# Tuning a minibinder against a Mycena DUF7053 protein

The target was a DUF7053 domain-containing protein from Mycena, possibly a single domain of it.

Target sequence: MRFRLGLAVLAFASSSAGHVVTRRSIFDKTSIITSTKHINAPLDAVIATLHDFQTMINLNPLVTSSVQDSTDPNKFTITDELPLIPSLGLSFPTTYVAEFEALPDGMNTNNSAQAGVSLHNEWRAVANATGGTDLTETDTLTANFLLTGIVTDELTTSHNQLMDALAAKLEAENPQ

Starting binder: DDDDEFLELLRLVFRNNPSFRVFNLDDEEIERFVSIQDAFDETWPGGGDMIDDFIAFARERGFPFNDDQAAELRRMWDQ

Predicted structure:
């Protein structure tokens, strides 16, 4: 018999089940991905769309479902299908909690660790002096070193598709 | 649970990704590999090259990475 309660109570300090949610393995690596896109749309329109969290979630091609938290409108439970080996039709479903933060010049997200993967996204928009908006997304990924390259490649692909879809939507809604 | 999902993802990757074929690990060996990573993380004092020390630790605990496997771990870490 594990004193699962006692181990959870004493091990909250030692066995680490619920306590170690924030602890990092020495085998974890951090990868930073930065993408920039010029959008032929006004800054205010870009910011308004970044603050529409459901729209941002729906633009991610990996998302298969999302549910807004009943008590915190900034929290969403999201399910993705990670296409690990697309030629074999192999994907890995992952469910995580995303916390969104609207900023005057952008938006941040924090995504809970799933399968040992955690992700922080920072979106920043700046009006371009010659018209339109320059949008930058900076993603900070932490995962076990065995997974870092694979997950980085998948995130780069999906988030480039998201950025392209976002720009297309904004430009269609804001014709010049 | 997150630990179970991590192990399942690793098994999928080791089984199917060509970069991982050098390891030639079955599902039970992958689980043992993860447990050896956890044991090393709890006990490693630092101060040396982490991957070199991990490979030595694993070899001492009955996980005898050959030189090609050790080189691939180093390559993945250095990426």
């Amino acid at each position: 018999m594990r004193f699962r309660l006692g181990l959870a109570v004493l091990a909250f300090a030692s066995s680490s089940a619920g306590h170690v949610v924030t602890r990092r393995s020495i085998f974890d690596k951090t990868s930073i991905i930065t993408s920039t896109k010029h959008i032929n749309a006004p800054l205010d329109a870009v910011i308004a769309t970044l603050h529409d969290f459901q729209t941002m979630i729906n633009l991610n091609p990996l998302v298969t479902s999302s549910v807004q938290d009943s008590t915190d409108p900034n929290k969403f439970t999201i399910t993705d299908e990670l296409p690990l080996i697309p030629s074999l039709g192999l994907s890995f479903p992952t469910t995580y909690v995303a916390e969104f933060e609207a900023l005057p010049d952008g938006m941040n997200t924090n995504n809970s660790a799933q399968a040992g993967v955690s992700l922080h996204n920072e979106w920043r928009a700046v009006a371009n002096a010659t018209g339109g908006t320059d949008l930058t997304e900076t993603d900070t990924l932490t995962a076990n070193f065995l997974l870092t390259g694979i997950v980085t490649d998948e995130l780069t692909t999906s988030h480039n598709q998201l950025m392209d879809a976002l720009a297309a939507k904004l430009e269609a809604e804001n014709p010049q | 649970d997150d630990d179970d999902e991590f192990l399942e993802l690793l098994r999928l990757v080791f089984r199917n990704n060509p970069s991982f074929r050098v390891f030639n690990l079955d599902d039970e060996e992958i689980e043992r590999f993860v447990s050896i990573q956890d044991a090393f993380d709890e006990t490693w004092p630092g101060g040396g090259d982490m991957i070199d020390d991990f490979i030595a630790f694993a070899r001492e605990r009955g996980f005898p990475f050959n030189d090609d496997q050790a080189a691939e771990l180093r390559r993945m870490w250095d990426q």

All structures here were modeled, so every effect on binding is a prediction, not a measurement.

## Trial 1: F14N, N16E, M76V

In the binder's first helix, Phe14 touched target Leu146, and Asn16 touched target Ile85 and Leu90. Met76, in helix 5, met target Phe145. The predicted effect was negative. Glu16 and Val76 kept their partners, but Asn14 let go of Leu146, probably leaving a hydrophobic spot less covered.

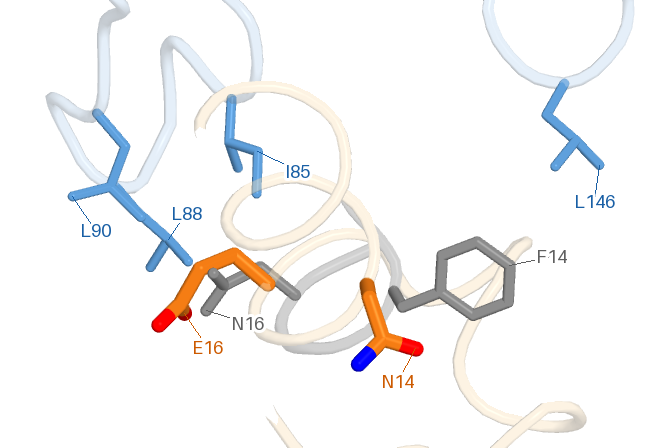
N16E and F14N near target Ile85, Leu90 and Leu146, with old side chains gray, new ones orange and target residues blue. Dashes in these pictures mark polar contacts in a single prediction; only those that persist from model to model count as bonds in the text.

## Trial 2: N17H, Q37M, M50L

Loop residue Asn17 grazed target Ile85 and Ile150. Gln37 (helix 3) touched target Phe27 and hydrogen-bonded to target Asn144, while Met50 (helix 4) lay against target Ile26 and Phe27.

These mutations were predicted to improve binding, and all entered the working design. His17 engaged both isoleucines more fully, Met37 traded the hydrogen bond for target Leu146, and Leu50 kept the old contacts. Better nonpolar coverage may have outweighed the lost bond.

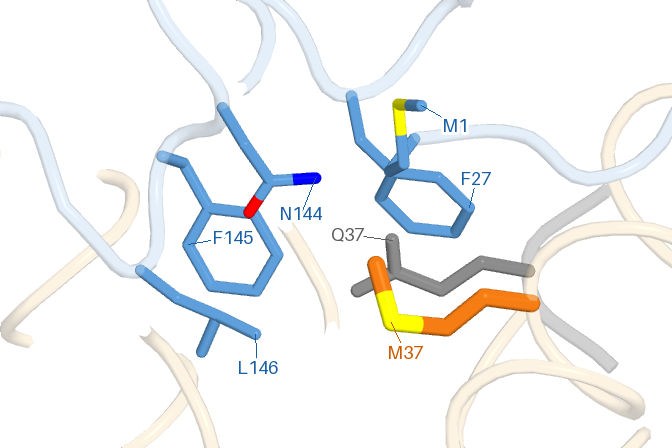
Q37M beside target Phe27, Asn144 and Leu146.

## Trial 3: D1S, L9I, L12I, V13L

Asp1 had no stable partner. Along helix 1, Leu9 touched target Leu84, Phe92 and Leu147, Leu12 touched target Leu84 and Leu90, and Val13 touched target Ile150.

The predicted effect was positive, and this became the working design. Ile9 gave up Leu147, the longer Leu13 added target Ile85, and binder Glu5 gained a hydrogen bond to target Gln114. The reshaped helix face probably fitted better, though no single mutation could be credited.

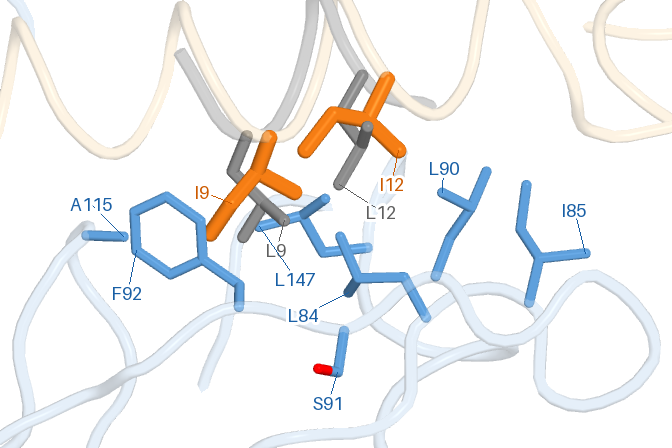
L9I and L12I against target Leu84, Leu90 and Phe92.

## Trial 4: F6M, L7N, F33L, L50Y

Phe6 (helix 1) sat against target Ala115, Asn144 and Leu147, while Leu7 had no steady partner. Phe33 (helix 3) touched target Leu146, and Leu50 touched target Ile26 and Phe27. The set was predicted to impair binding. Met6 lost Asn144, Leu33 lost Leu146 and Tyr50 lost Phe27, suggesting looser packing at several sites.

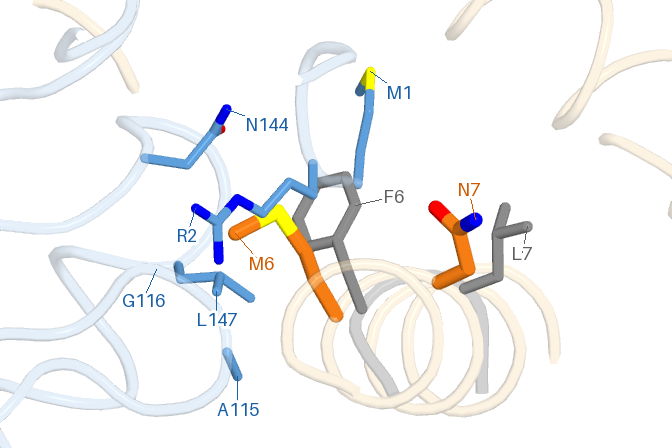
F6M and L7N near target Arg2, Ala115, Asn144 and Leu147.

## Trial 5: E8D, L10F, H17M, F33Y

Glu8 touched target Phe92, Leu10 and Phe33 shared target Leu146, and His17 met target Ile85 and Ile150. The predicted effect was strongly negative. The shorter Asp8 only brushed Phe92, but the others kept their partners and Phe10 added target Leu147. The contacts did not explain so large a drop.

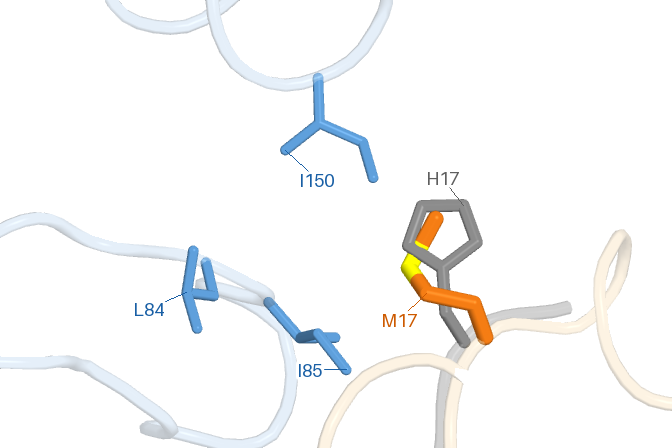
H17M beside target Ile85 and Ile150.

## Trial 6: V34W, M37I, L50F, F54M

Val34 (helix 3) had no regular contact, whereas Met37, Leu50 and Phe54 surrounded target Phe27. Together, the mutations were predicted to impair binding. Trp34 gained little, and although Met54 added target Phe145, Ile37 lost target Leu146. Methionine's longer, flexible chain may have bridged Phe27 and Leu146 better.

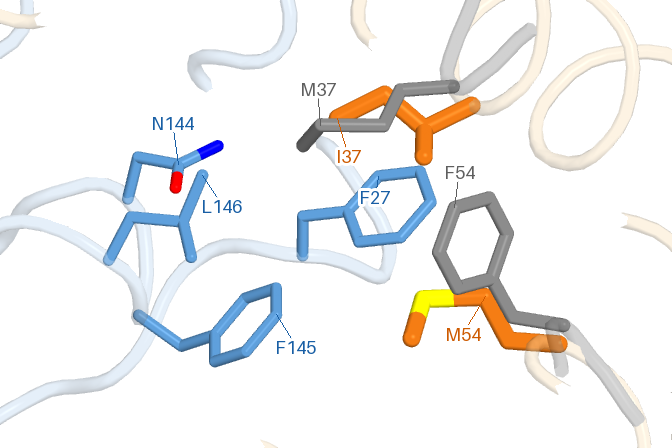
M37I and F54M near target Phe27, Phe145 and Leu146.

## Trial 7: D2E, I12K, L13E, F20M

Asp2 formed a salt bridge with target Arg4 and a hydrogen bond to target Ala115's backbone. Ile12 and Leu13 covered target Leu84, Ile85, Leu90 and Ile150, and Phe20 (helix 2) touched target Leu146.

The predicted effect was negative. Glu2 made neither polar interaction, Lys12 lost Leu90 and Glu13 lost Ile85. Placing charges against hydrophobic side chains was probably costly.

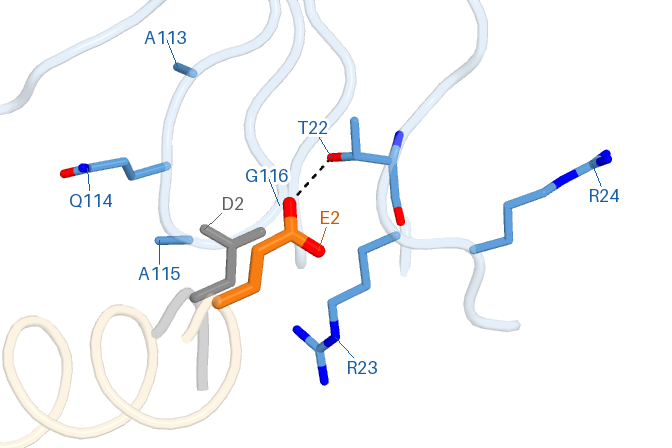
D2E near target Thr22, Ala115 and Gly116.

## Trial 8: F6V, L10M, I12G, L13I

These helix 1 residues touched target Ala115, Asn144 and Leu147 (Phe6), Leu146 (Leu10), Leu84 and Leu90 (Ile12), and Ile85 and Ile150 (Leu13). Replacing them was predicted to impair binding. Val6 lost Asn144 and Leu147, and Gly12 retained only glancing contacts. Both removed bulk, and glycine may also have destabilized the helix.

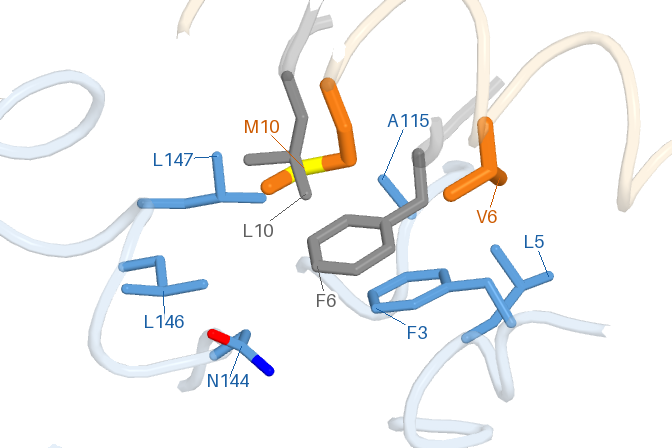
F6V and L10M near target Ala115, Asn144, Leu146 and Leu147.

## Trial 9: E5K, I9R, L10W, Q79M

Glu5 hydrogen-bonded to target Gln114, Ile9 touched target Leu84 and Phe92, Leu10 met target Leu146, and terminal Gln79 skimmed target Lys29 and Gly149.

For this set, the predicted effect was negative. The binder shifted, Lys5 disengaged, and Arg9 left Leu84 for target Leu10 and Ala11. Bulky arginine and tryptophan may not have fitted the original arrangement.

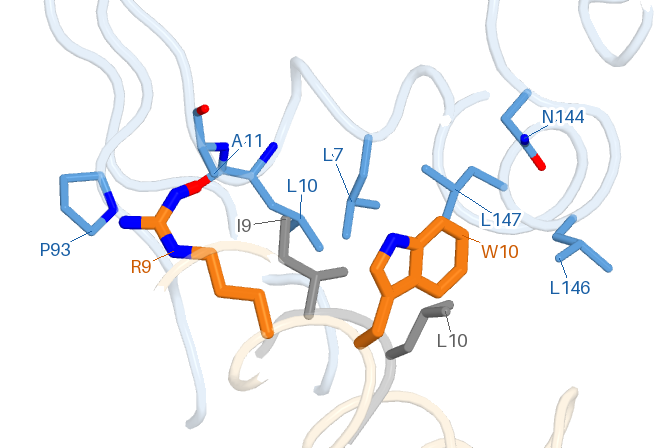
I9R and L10W near target Leu7, Leu10, Ala11 and Leu146.

## Trial 10: I9L, N16Y, H17N, M37Q

Ile9 touched target Leu84 and Phe92, Asn16 and His17 shared target Ile85, and Met37 spanned target Phe27 and Leu146. This combination, which restored three starting residues, was predicted to impair binding. Leu9 regained target Leu147 and Tyr16 added target Leu88, but Asn17's contacts faded and Gln37 lost Leu146. Those losses apparently mattered more.

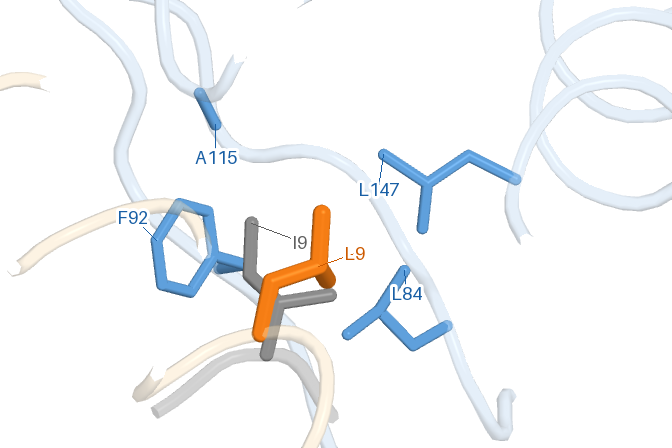
I9L against target Leu84, Phe92 and Leu147.

## Trial 11: F6L, I9A, F40K

Phe6 contacted target Ala115, Asn144 and Leu147, Ile9 contacted target Leu84 and Phe92, and Phe40 (helix 3) covered target Ile26 and Phe27. The predicted effect was negative. Leu6 lost Asn144, Ala9 hardly reached its partners and Lys40 lost Ile26. Thinner hydrophobic coverage was the likely cause.

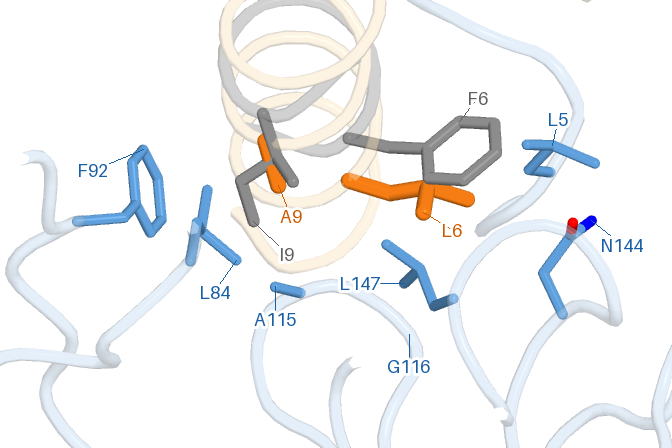
F6L and I9A near target Leu84, Phe92, Ala115 and Leu147.

## Trial 12: F6W, M37I, D41N, L73K

Phe6 lay against target Ala115, Asn144 and Leu147, and Met37 against target Phe27 and Leu146. Asp41 (helix 3) hydrogen-bonded to target Ser25, and Leu73 (helix 5) touched target Phe145.

The mutations were predicted to impair binding severely. The binder moved, with Trp6 losing Ala115, Ile37 losing Leu146 and Lys73 leaving Phe145. Asn41's new hydrogen bonds to the target backbone apparently could not offset the disrupted packing.

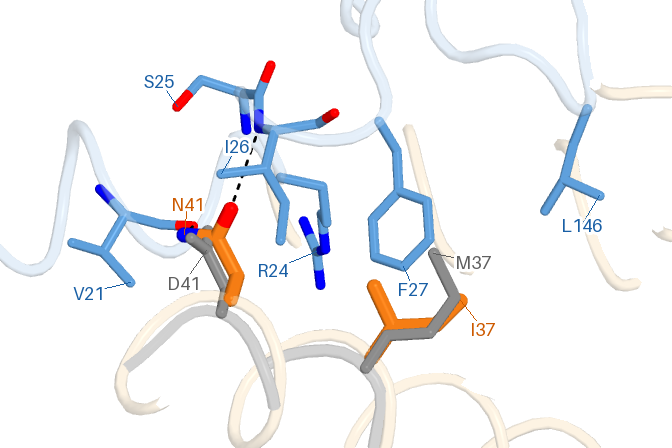
D41N and M37I near target Arg24, Ser25, Ile26 and Phe27, with the old binder laid onto the new pose.

## Trial 13: E5D, F6L, N16L

Glu5 touched target Phe92 and bonded to target Gln114, Phe6 met target Ala115, Asn144 and Leu147, and Asn16 met target Ile85 and Leu90.

The predicted effect was neutral, and the working design stayed. Asp5 lost Phe92 and the hydrogen bond, and Leu16 made only light contacts. This time Leu6 kept all of Phe6's partners, suggesting that coverage mattered more than aromaticity.

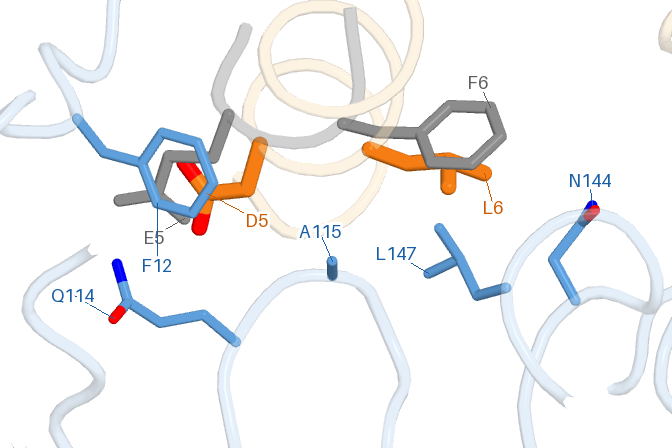
F6L and E5D near target Gln114, Ala115, Asn144 and Leu147, with the old binder laid onto the new pose.

## Trial 14: D2M, L10F, F20S, L73S

Asp2 paired with target Arg4, Leu10 and Phe20 touched target Leu146, and Leu73 touched target Phe145. Here the predicted effect was sharply negative. The binder shifted, Met2 lost the salt bridge, Ser20 disengaged and Ser73 scarcely reached Phe145. The small, polar serines probably left the target's hydrophobic loop poorly covered.

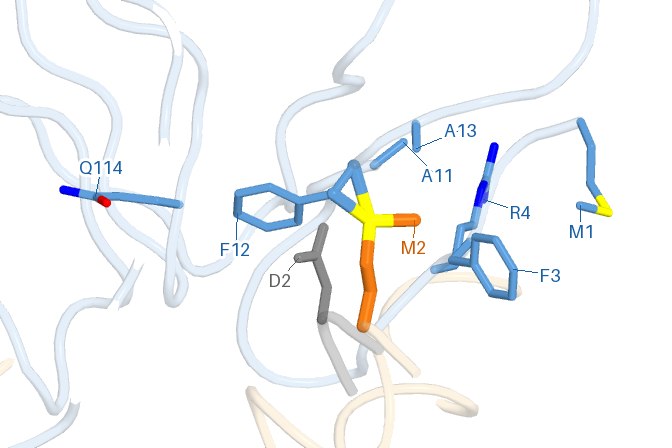
D2M near target Arg4 and Phe12.

## Trial 15: E5V, F6Y, F20M, D41N

Glu5 and Asp41 hydrogen-bonded to target Gln114 and Ser25, respectively. Phe6 touched target Ala115, Asn144 and Leu147, and Phe20 touched target Leu146.

Binding was predicted to change little, so nothing was carried forward. Tyr6 kept its partners and hydrogen-bonded to Asn144, while Asn41 bonded to the backbone of target Arg23, Ser25 and Ile26. These gains may have balanced Val5's missing bond and Met20's lighter contact.

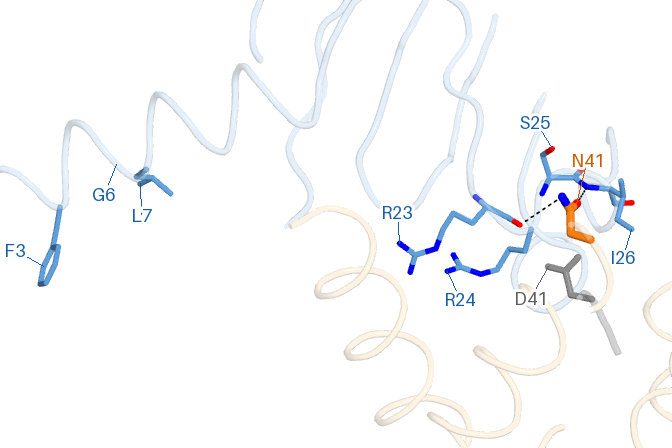
D41N beside target Arg23, Arg24, Ser25 and Ile26.

## Trial 16: L10Y, L73M, Q79L

Leu10 touched target Leu146, Leu73 touched target Phe145, and Gln79 brushed target Lys29 and Gly149. The trio was predicted to impair binding. Tyr10 reached target Leu147 and bonded to target Asn144, but binder Phe6 lost Leu147, and binder Asp2 and Glu5 lost hydrogen bonds. The larger ring may have disturbed helix 1's seating.

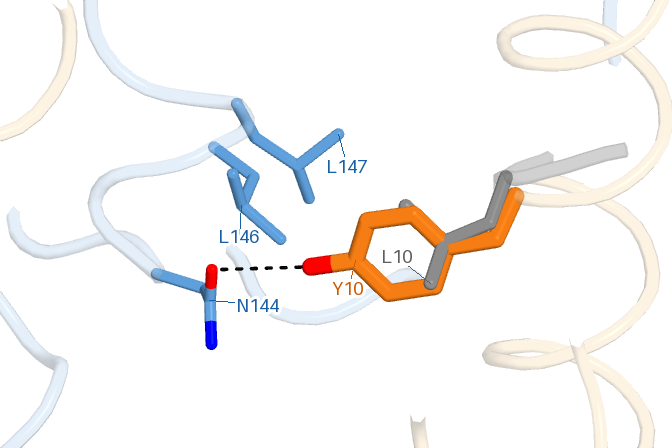
L10Y against target Asn144, Leu146 and Leu147.

## Trial 17: D2F, F40V, D41E, Q79H

Asp2 paired with target Arg4, Phe40 covered target Ile26 and Phe27, Asp41 bonded to target Ser25, and Gln79 grazed target Lys29 and Gly149.

The predicted effect was negligible, leaving the working design unchanged. The binder shifted, Phe2 lost the salt bridge and Val40 exchanged Ile26 for target Phe3. New backbone hydrogen bonds, from Glu41 to Ile26 and from binder Asp3 to target Ala115, perhaps compensated.

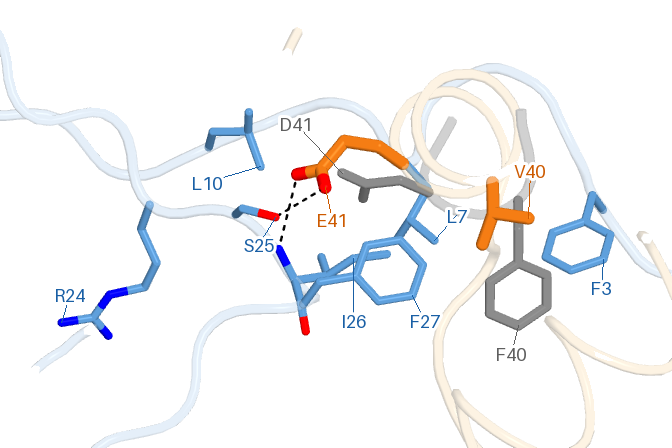
D41E and F40V near target Phe3, Ser25, Ile26 and Phe27.

## The resulting design

The best design came from trial 3 and carried D1S, L9I, L12I, V13L, N17H, Q37M and M50L. It was predicted to bind far better than the starting binder, with a confidently modeled interface.

Final sequence: SDDDEFLEILRILFRNHPSFRVFNLDDEEIERFVSIMDAFDETWPGGGDLIDDFIAFARERGFPFNDDQAAELRRMWDQ

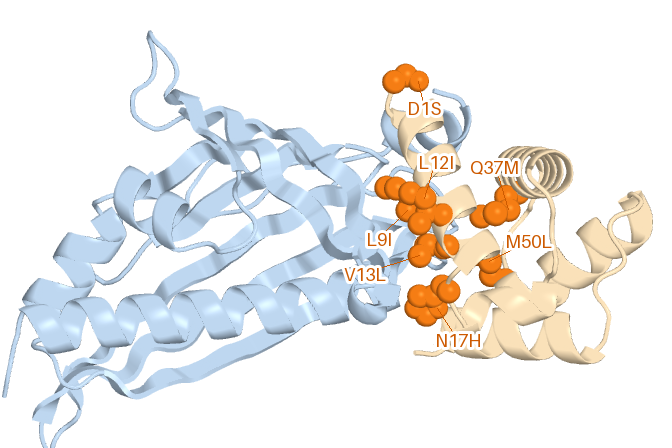
The final complex, with the target pale blue, the binder pale orange and side chains that differ from the start as orange spheres.

## What this target wants

The predictions favored closely fitted hydrophobic contacts, although mutations always came in groups, so individual preferences remain inferences. Binder Ile9, Ile12, Leu13 and His17 suited the patch of target Leu84, Ile85, Leu90, Phe92 and Ile150. Position 6 did best when it covered target Ala115, Asn144 and Leu147 together, as phenylalanine, tyrosine and sometimes leucine did.

Target Ile26, Phe27, Phe145 and Leu146 favored nonpolar partners: binder Leu10, Phe20, Phe33, Met37, Phe40, Leu50, Phe54, Leu73, Met76 and Trp77. Polar positions 2, 5 and 41 were more forgiving, and extra hydrogen bonds did not reliably help.

The models argued against charged or very small side chains at binder positions 9 and 12, a charge at 13, aromatic rings at 10, isoleucine or glutamine at 37, and polar residues at 14, 20 and 73.